The target is gamma-glutamylcyclotransferase from Ruficoccus.

Target sequence: MRVFVYGTLKPGGFYWPRYAEGKVTAHQPARTRGLLYHLPAGYPALTEGEGWARGTLLTLKDEAALAGFDELEGYRIGRPPEQNDYQRRKVECEDEHGNSLGPVWAYLMLPEKVREMGGIRIHADTWTGPPV

Starting antibody Fv, numbered sequentially along each chain: VH: EVQLQQSGPELVQPGASVKISCKTSGYTPRRRFIHWVKQSHGKSLEWIGGIDLRVGYTSYKQSFKDKATLTVDKSSSTAYMELNSLTSEDSAVYYCATSKGDYWGQGTLVTVSA VL: DILLTQSPAILSVSPGERVSFSCRASQSVGGWLHWFQQRINGSPRLLIEYVNRLASGIPSRFSGSGSGTDFTLTINSVESEDIADYYCQQNKMGRWTFGSGTKLEIK

This is the structural model for those sequences.
Amino acid sequence: MRVFVYGTLKPGGFYWPRYAEGKVTAHQPARTRGLLYHLPAGYPALTEGEGWARGTLLTLKDEAALAGFDELEGYRIGRPPEQNDYQRRKVECEDEHGNSLGPVWAYLMLPEKVREMGGIRIHADTWTGPPV
Amino acid sequence: EVQLQQSGPELVQPGASVKISCKTSGYTPRRRFIHWVKQSHGKSLEWIGGIDLRVGYTSYKQSFKDKATLTVDKSSSTAYMELNSLTSEDSAVYYCATSKGDYWGQGTLVTVSA
Amino acid sequence: DILLTQSPAILSVSPGERVSFSCRASQSVGGWLHWFQQRINGSPRLLIEYVNRLASGIPSRFSGSGSGTDFTLTINSVESEDIADYYCQQNKMGRWTFGSGTKLEIK
Repeated sequence: MRVFVYGTLKPGGFYWPRYAEGKVTAHQPARTRGLLYHLPAGYPALTEGEGWARGTLLTLKDEAALAGFDELEGYRIGRPPEQNDYQRRKVECEDEHGNSLGPVWAYLMLPEKVREMGGIRIHADTWTGPPV
Repeated sequence: EVQLQQSGPELVQPGASVKISCKTSGYTPRRRFIHWVKQSHGKSLEWIGGIDLRVGYTSYKQSFKDKATLTVDKSSSTAYMELNSLTSEDSAVYYCATSKGDYWGQGTLVTVSA
Repeated sequence: DILLTQSPAILSVSPGERVSFSCRASQSVGGWLHWFQQRINGSPRLLIEYVNRLASGIPSRFSGSGSGTDFTLTINSVESEDIADYYCQQNKMGRWTFGSGTKLEIK
């Protein structure tokens, strides 16, 4: 199970101790296509679009670790996308040198939901907090 | 509409403990914290810590780690703060607030007297 | 811990004047800087979030600016209802710090 994370689940991120510590067997820097936003609620969102988002590719120990991420991200299998906070889907991921790491899981937000939540566009490729 | 209703004022003796409640209603975002803030008379605001209402994950200011214990009753969406080993320095108004501070409880006065 | 230093401790102005409140952080807080108002006997009220975004229901005479470590709250034309204490606050990494506050008085 491999998951690209770009926010609070990155190593050193706020939720790392609860959801990832002891459940991640490997991790490396990575990037994927998309548009990165800061939500006024205090965490980021990634939408489809022309742009880059840098983050971390995590290798998870088991399905229980992935279920924990789903719980945090407000995603449930089979629930209509508009009822989820994020939608978990496969994305193409690259290492720092542009080499393909293949399709991996990531949590994306519908553009309409980002707009409704007052999302603030991050023109940099990395989320470290609200844009300055 | 979000409302935070705190328990009433407390008059307690030194060395005792007190438990303050913060009942939330209408607070719907899945990632929601309740933060606790101390304000001594005539003084500024001091953050104590926060708790995630859904999963019980806590974060504390270092100086409060041995003073305050934050808990949550998930079924009633009520956050609690227990203050132990009270001294006169703990006399203050204590507030609860939402994740970004856009809603606050009315405050709970704690008075520690001999 | 990130320290926030507010100055001055007291601002005394006439109605209609422009006033500015200063907040300095001991290290960069990025855009994680917010402003609160507290009237006598009241709970804190969010005015400005993320440096310069007006919170819901806040009059446009309030504005915020700054970056990194130096931040400013401005009231363009002070009204009598603005008599209050004003606090800057940071919440980087989910941990809060408040400044010591600035009291606004009307002459």

All structures and binding effects here are computed predictions that only experiments could confirm.

Problem 1. Heavy-chain Pro29, in CDR-H1, makes no consistent contact with the target. Is the interaction likely to be reinforced by Pro29Leu?

Solution. No, it is predicted to stay much as it is. The leucine only grazes target Ala41 and Met117, probably too lightly to matter, although heavy-chain Arg31 gains a hydrogen bond to target Thr8. The starting design remains the reference, the best design so far, on which each step builds.

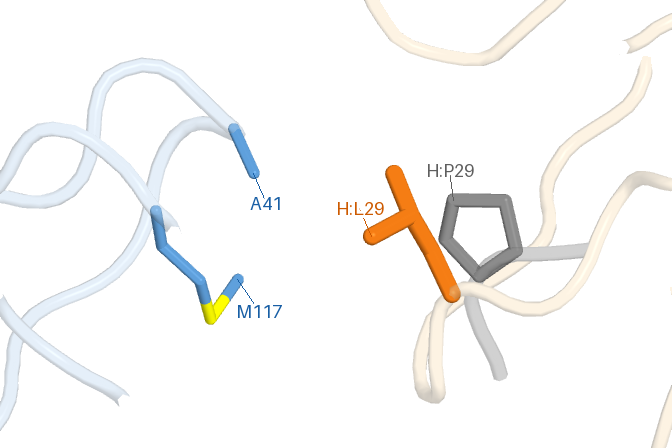
Heavy-chain Pro29Leu, with the old side chain gray, the new one orange, and target Ala41 and Met117 blue. These views use one predicted model apiece and draw its polar contacts as dashes; a bond that most other predictions lack is treated as absent in the text.

Problem 2. Heavy-chain Tyr57, in CDR-H2, rests against target Phe14 and Arg18 and hydrogen-bonds to the Phe14 backbone. How is binding affected by Tyr57Phe?

Solution. Hardly at all, in the prediction. Phenylalanine loses the hydrogen bond but lies against target Phe14, Tyr15 and Arg18, so ring packing may suffice in this setting. The substitution is not kept.

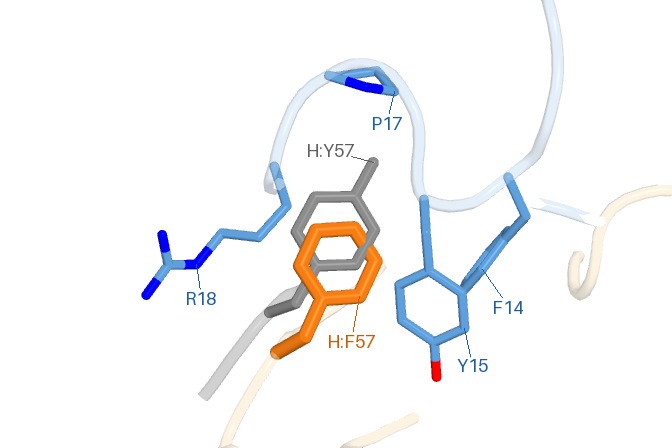
Heavy-chain Tyr57Phe with target Phe14, Tyr15, Pro17 and Arg18.

Problem 3. Light-chain Gly31, in CDR-L1, lightly brushes target Pro130 and Val132. Does Gly31Leu reduce affinity for the target?

Solution. Yes, predicted affinity falls sharply. The antibody can no longer be placed reliably on the target, so there are no new contacts to interpret. Leucine may not fit, or the loop may need glycine's backbone freedom. Glycine stays.

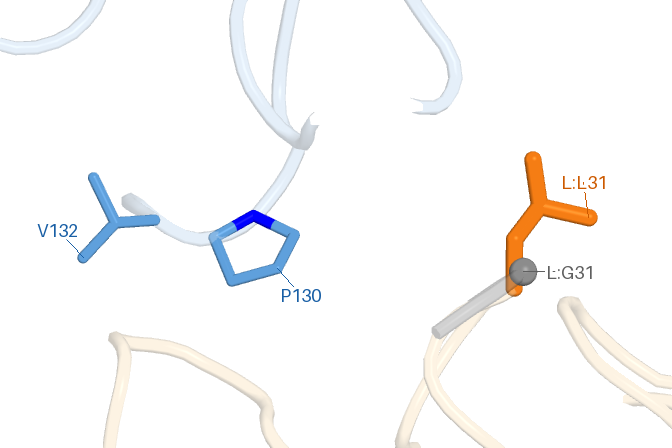
Light-chain Gly31Leu with target Pro130 and Val132.

Problem 4. Heavy-chain Val55, in CDR-H2, just reaches target Arg18, Tyr19 and Glu71. Is the interaction likely to be reinforced by Val55Gln?

Solution. No, it is predicted to be severely undermined, and no dependable binding arrangement emerges. A compact, branched, nonpolar side chain plausibly suits this spot better than a longer polar one. The reference keeps valine.

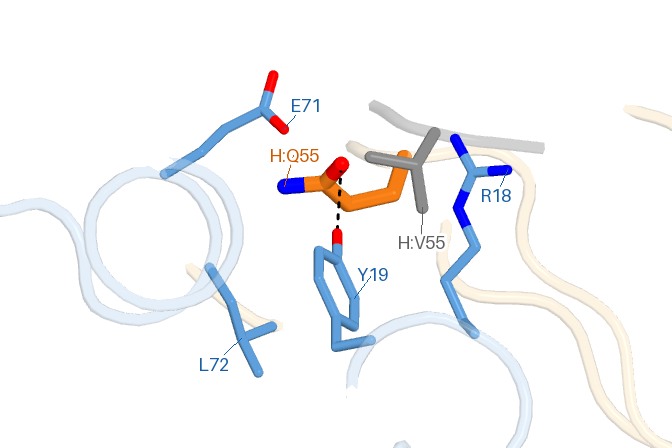
Heavy-chain Val55Gln with target Arg18, Tyr19, Glu71 and Leu72.

Problem 5. Light-chain Tyr50, in CDR-L2, lies against target His38, Pro40 and Pro130, and hydrogen-bonds to His38 and the Pro40 backbone. How is binding affected by Tyr50Thr?

Solution. Very negatively, according to the prediction, which leaves the complex's geometry uncertain. Threonine also carries a hydroxyl, but is probably too short to reach the same partners and has no ring to lay against the prolines. Tyrosine is retained.

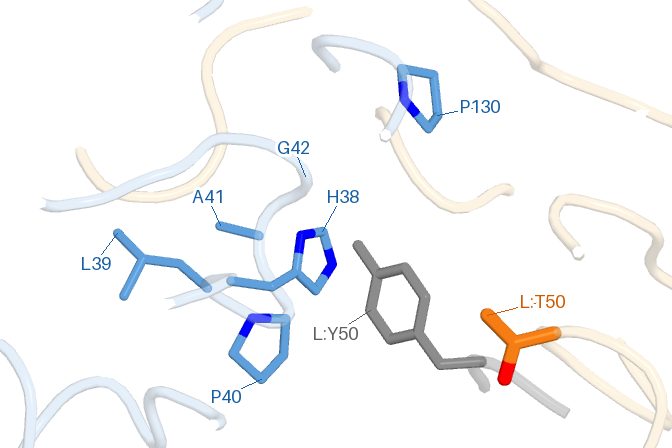
Light-chain Tyr50Thr with target residues including His38, Pro40 and Pro130.

Problem 6. Heavy-chain Arg31, in CDR-H1, leans on target Tyr43 and forms a salt bridge with target Glu73. Does Arg31Trp reduce affinity?

Solution. No, computed affinity seems steady. Tryptophan finds no lasting contact, which suggests that arginine's contacts bring little net benefit. Salt bridges often do little more than repay the cost of taking water away from their charges. The reference is unchanged.

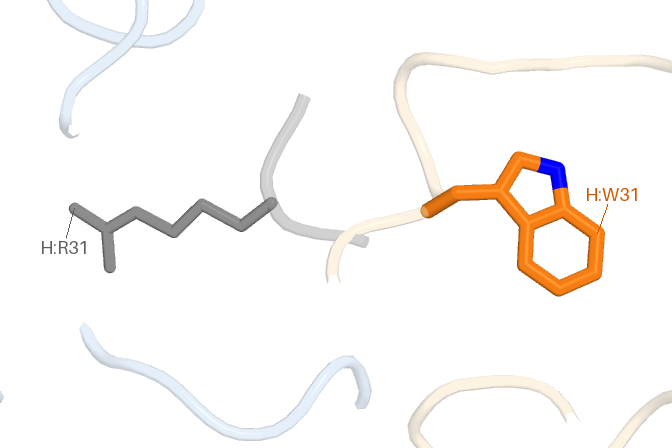
Heavy-chain Arg31Trp, with the old binder superimposed on the new pose and no target residue near enough to draw.

Problem 7. Light-chain Gly31 still sits at the edge of target Pro130 and Val132. Is the interaction likely to be reinforced by Gly31Lys?

Solution. No, it is expected to be greatly weakened, again with no trustworthy placement of the antibody. Since nonpolar leucine and charged lysine fare alike, the likely obstacle is size or loop shape. Glycine stays.

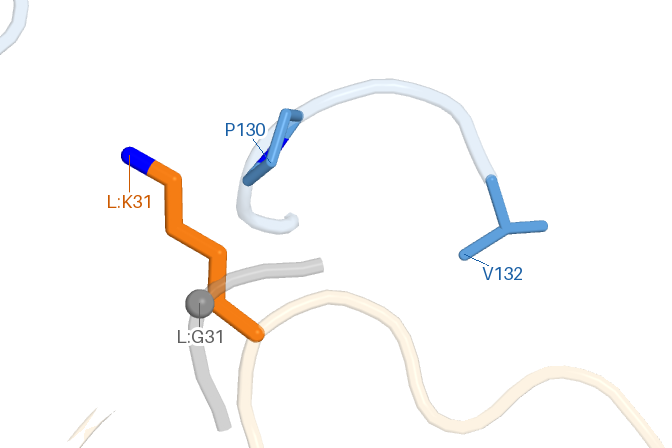
Light-chain Gly31Lys with target Pro130 and Val132.

Problem 8. Heavy-chain Lys100, in CDR-H3, makes only glancing contact with target Pro40. How is binding affected by Lys100Leu?

Solution. Positively, with a large predicted gain. Leucine settles against target Pro40, whose nonpolar ring probably suits it better than it suits a charged neighbor. Elsewhere, heavy-chain Arg32 hydrogen-bonds to the backbone of target Leu72 and heavy-chain Val55 packs against that residue, while heavy-chain Arg31 releases target Tyr43 and Glu73. This wider adjustment may contribute too. The Lys100Leu design becomes the reference.

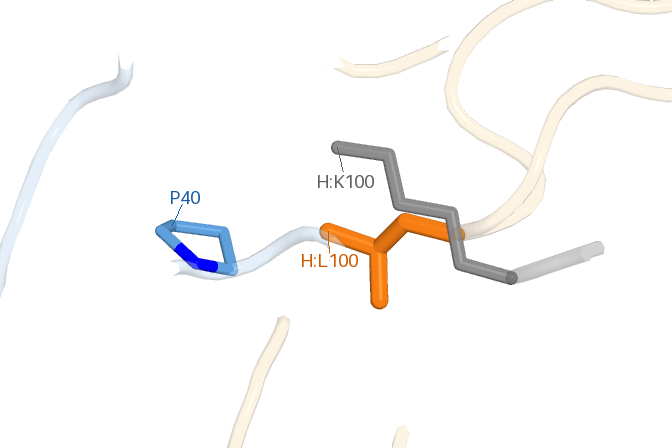
Heavy-chain Lys100Leu with target Pro40.

Problem 9. In the new reference, heavy-chain Pro29 rests on target Met117. Does Pro29Leu reduce affinity here?

Solution. No, predicted affinity increases. Leucine packs against target Tyr43, Asp85 and Met117, and its backbone hydrogen-bonds to Tyr43. Heavy-chain Tyr27 gains a hydrogen bond to target Asp85, although heavy-chain Arg54 loses its bond to target Leu72 and approaches the like charge of target Arg79.

The same substitution is neutral in step 1, so Lys100Leu appears to position this loop where leucine becomes useful. Heavy-chain Pro29Leu/Lys100Leu is now the reference.

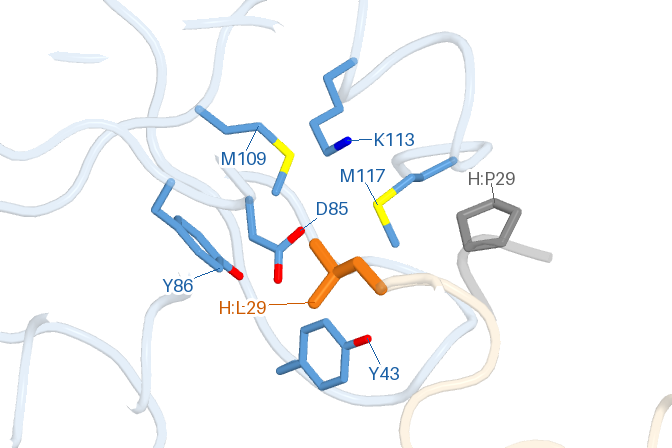
Heavy-chain Pro29Leu near target Tyr43, Asp85 and Met117, with the old binder superimposed on the new pose.

Problem 10. Heavy-chain Leu29 now sits among target Tyr43, Asp85 and Met117, with its backbone bonded to Tyr43. Is the interaction likely to be reinforced by Leu29Tyr?

Solution. No, the modelled interaction is badly undermined. Tyrosine merely skims target Tyr43 and Lys113. Heavy-chain Tyr27 loses its hydrogen bond, and heavy-chain Arg32 and Phe33 stop packing against target Leu72 and Tyr15, respectively. The larger, rigid ring probably cannot take leucine's place and displaces the loop. Leucine stays.

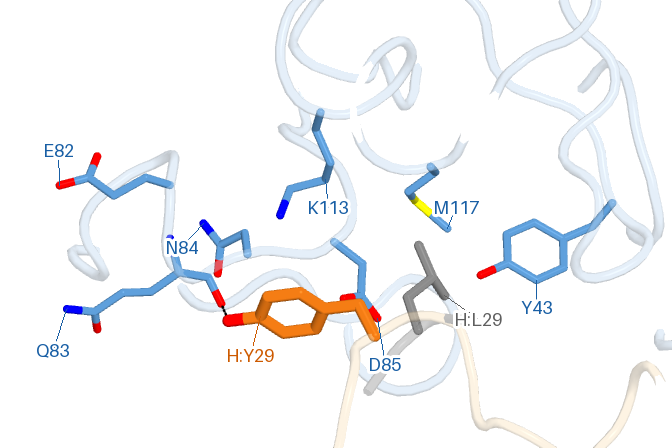
Heavy-chain Leu29Tyr with target residues including Tyr43, Asp85, Lys113 and Met117.

Problem 11. Heavy-chain Tyr57 now contacts target Phe14, Tyr15 and Arg18, still hydrogen-bonding to the Phe14 backbone. How is binding affected by Tyr57Ser?

Solution. Negatively, with a large predicted loss. Serine touches and hydrogen-bonds to target Arg18 but gives up Phe14 and Tyr15. Heavy-chain Tyr27 and Leu29 also lose their hydrogen bonds, and salt bridges regained by heavy-chain Arg30 and Arg31 do not compensate. The target's aromatic patch seems to need a broad ring against it, and the reference keeps tyrosine.

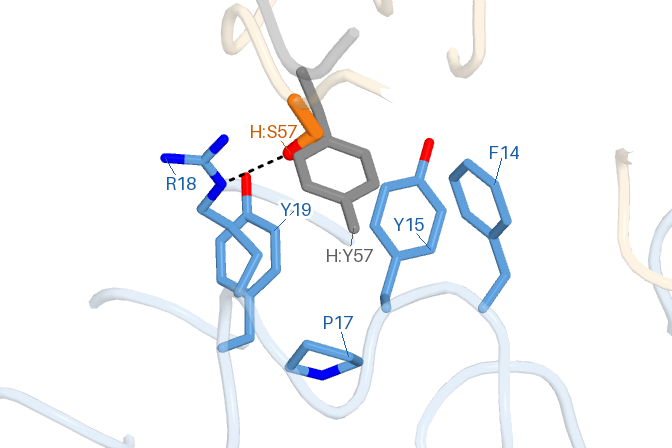
Heavy-chain Tyr57Ser with target residues including Phe14, Tyr15 and Arg18.

Problem 12. Light-chain Gly94, in CDR-L3, is in faint contact with target Phe14. Does Gly94Phe reduce affinity?

Solution. No, affinity is predicted to rise. The new ring nestles against target Thr8, Phe14, Gly42 and Tyr43, and light-chain Met93 also comes to rest on target Phe14. Phenylalanine likely fills vacant space between the target's aromatic residues. The substitution joins the reference.

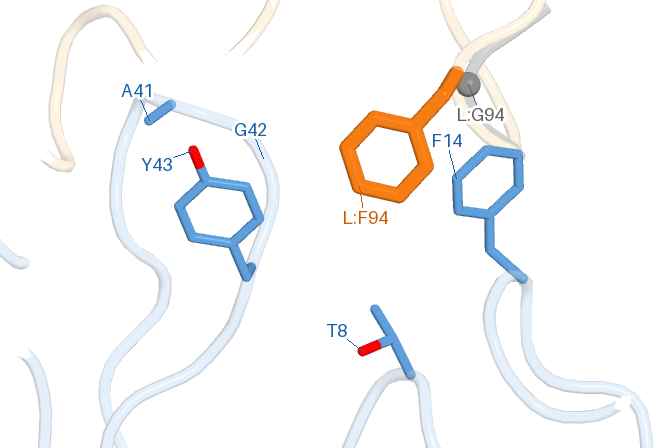
Light-chain Gly94Phe with target Thr8, Phe14, Ala41, Gly42 and Tyr43.

Problem 13. Heavy-chain Tyr57 retains its packing against target Phe14, Tyr15 and Arg18 and its hydrogen bond to the Phe14 backbone. Is the interaction likely to be reinforced by Tyr57Phe in this reference?

Solution. No, it is predicted to be undermined. The ring keeps its partners, but the hydrogen bond disappears. Heavy-chain Tyr27 loses its bond to target Asp85, and heavy-chain Leu29 and Phe33 lose packing against target Tyr43 and Tyr15, respectively. The hydroxyl appears dispensable in step 2, so it may matter now because it steadies an arrangement acquired since then. Tyrosine stays.

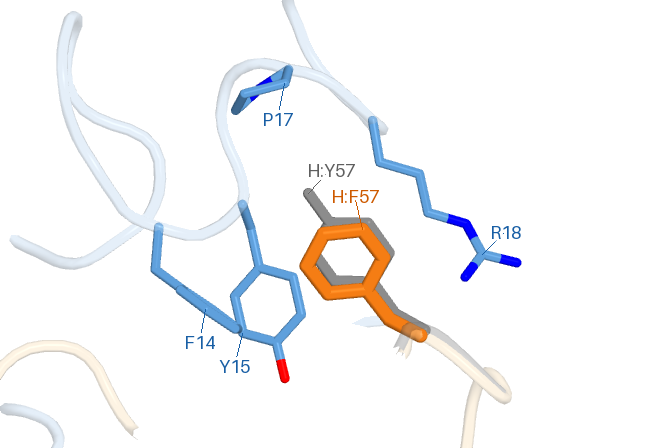
Heavy-chain Tyr57Phe beside target Phe14, Tyr15, Pro17 and Arg18.

Problem 14. Heavy-chain Val55 now fits against target Tyr19, Glu71 and Leu72, and its backbone hydrogen-bonds to target Arg18. How is binding affected by Val55Leu?

Solution. Negatively, in the prediction. Leucine keeps contact with target Glu71 and Leu72 but loses Tyr19 and the bond to Arg18. Heavy-chain Arg30 and Arg54 gain hydrogen bonds, while heavy-chain Tyr27 and Leu29 lose contacts. Together with glutamine in step 4, this suggests that longer side chains fit poorly here, even nonpolar ones. Valine is retained.

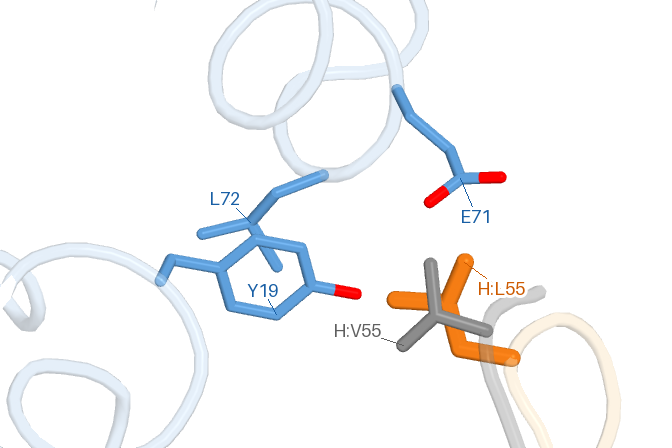
Heavy-chain Val55Leu with target Tyr19, Glu71 and Leu72.

The best design overall combines heavy-chain Pro29Leu/Lys100Leu with light-chain Gly94Phe. It is predicted to bind far better than the starting antibody, and its interface is modelled with confidence.

Final sequence: VH: EVQLQQSGPELVQPGASVKISCKTSGYTLRRRFIHWVKQSHGKSLEWIGGIDLRVGYTSYKQSFKDKATLTVDKSSSTAYMELNSLTSEDSAVYYCATSLGDYWGQGTLVTVSA VL: DILLTQSPAILSVSPGERVSFSCRASQSVGGWLHWFQQRINGSPRLLIEYVNRLASGIPSRFSGSGSGTDFTLTINSVESEDIADYYCQQNKMFRWTFGSGTKLEIK

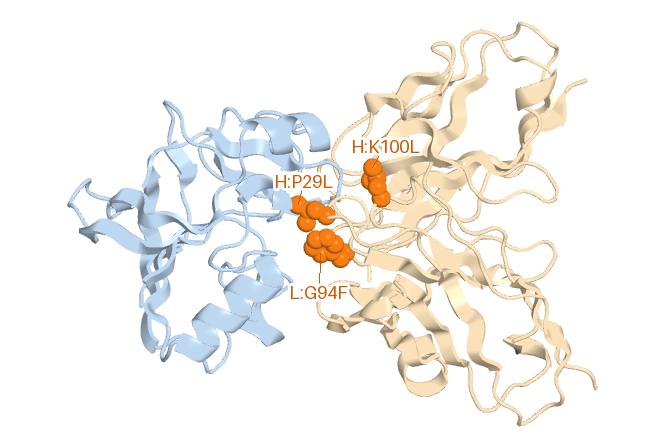
The whole final complex, with the target pale blue, the binder pale orange and the side chains that differ from the start as orange spheres.

Against this target, the predictions favor well-fitted nonpolar side chains: leucine at heavy-chain 100 against target Pro40, phenylalanine at light-chain 94 against target Phe14 and Tyr43, and, once heavy-chain Leu100 is present, leucine at heavy-chain 29 against target Tyr43, Asp85 and Met117. They also favor tyrosines that combine packing with hydrogen bonding, at light-chain 50 for target His38 and Pro40 and at heavy-chain 57 for the patch around target Phe14. Light-chain Trp32 and heavy-chain Tyr27, Arg32, Phe33, Asp52 and Arg54 add modelled contacts, though no substitution tests them.

The predictions argue against enlarging light-chain Gly31, lengthening heavy-chain Val55, placing tyrosine at heavy-chain 29, or trimming light-chain Tyr50 or heavy-chain Tyr57. Overall, they appear to reward close shape matching more than extra salt bridges, and a substitution that looks neutral deserves another look once the surrounding interface has changed.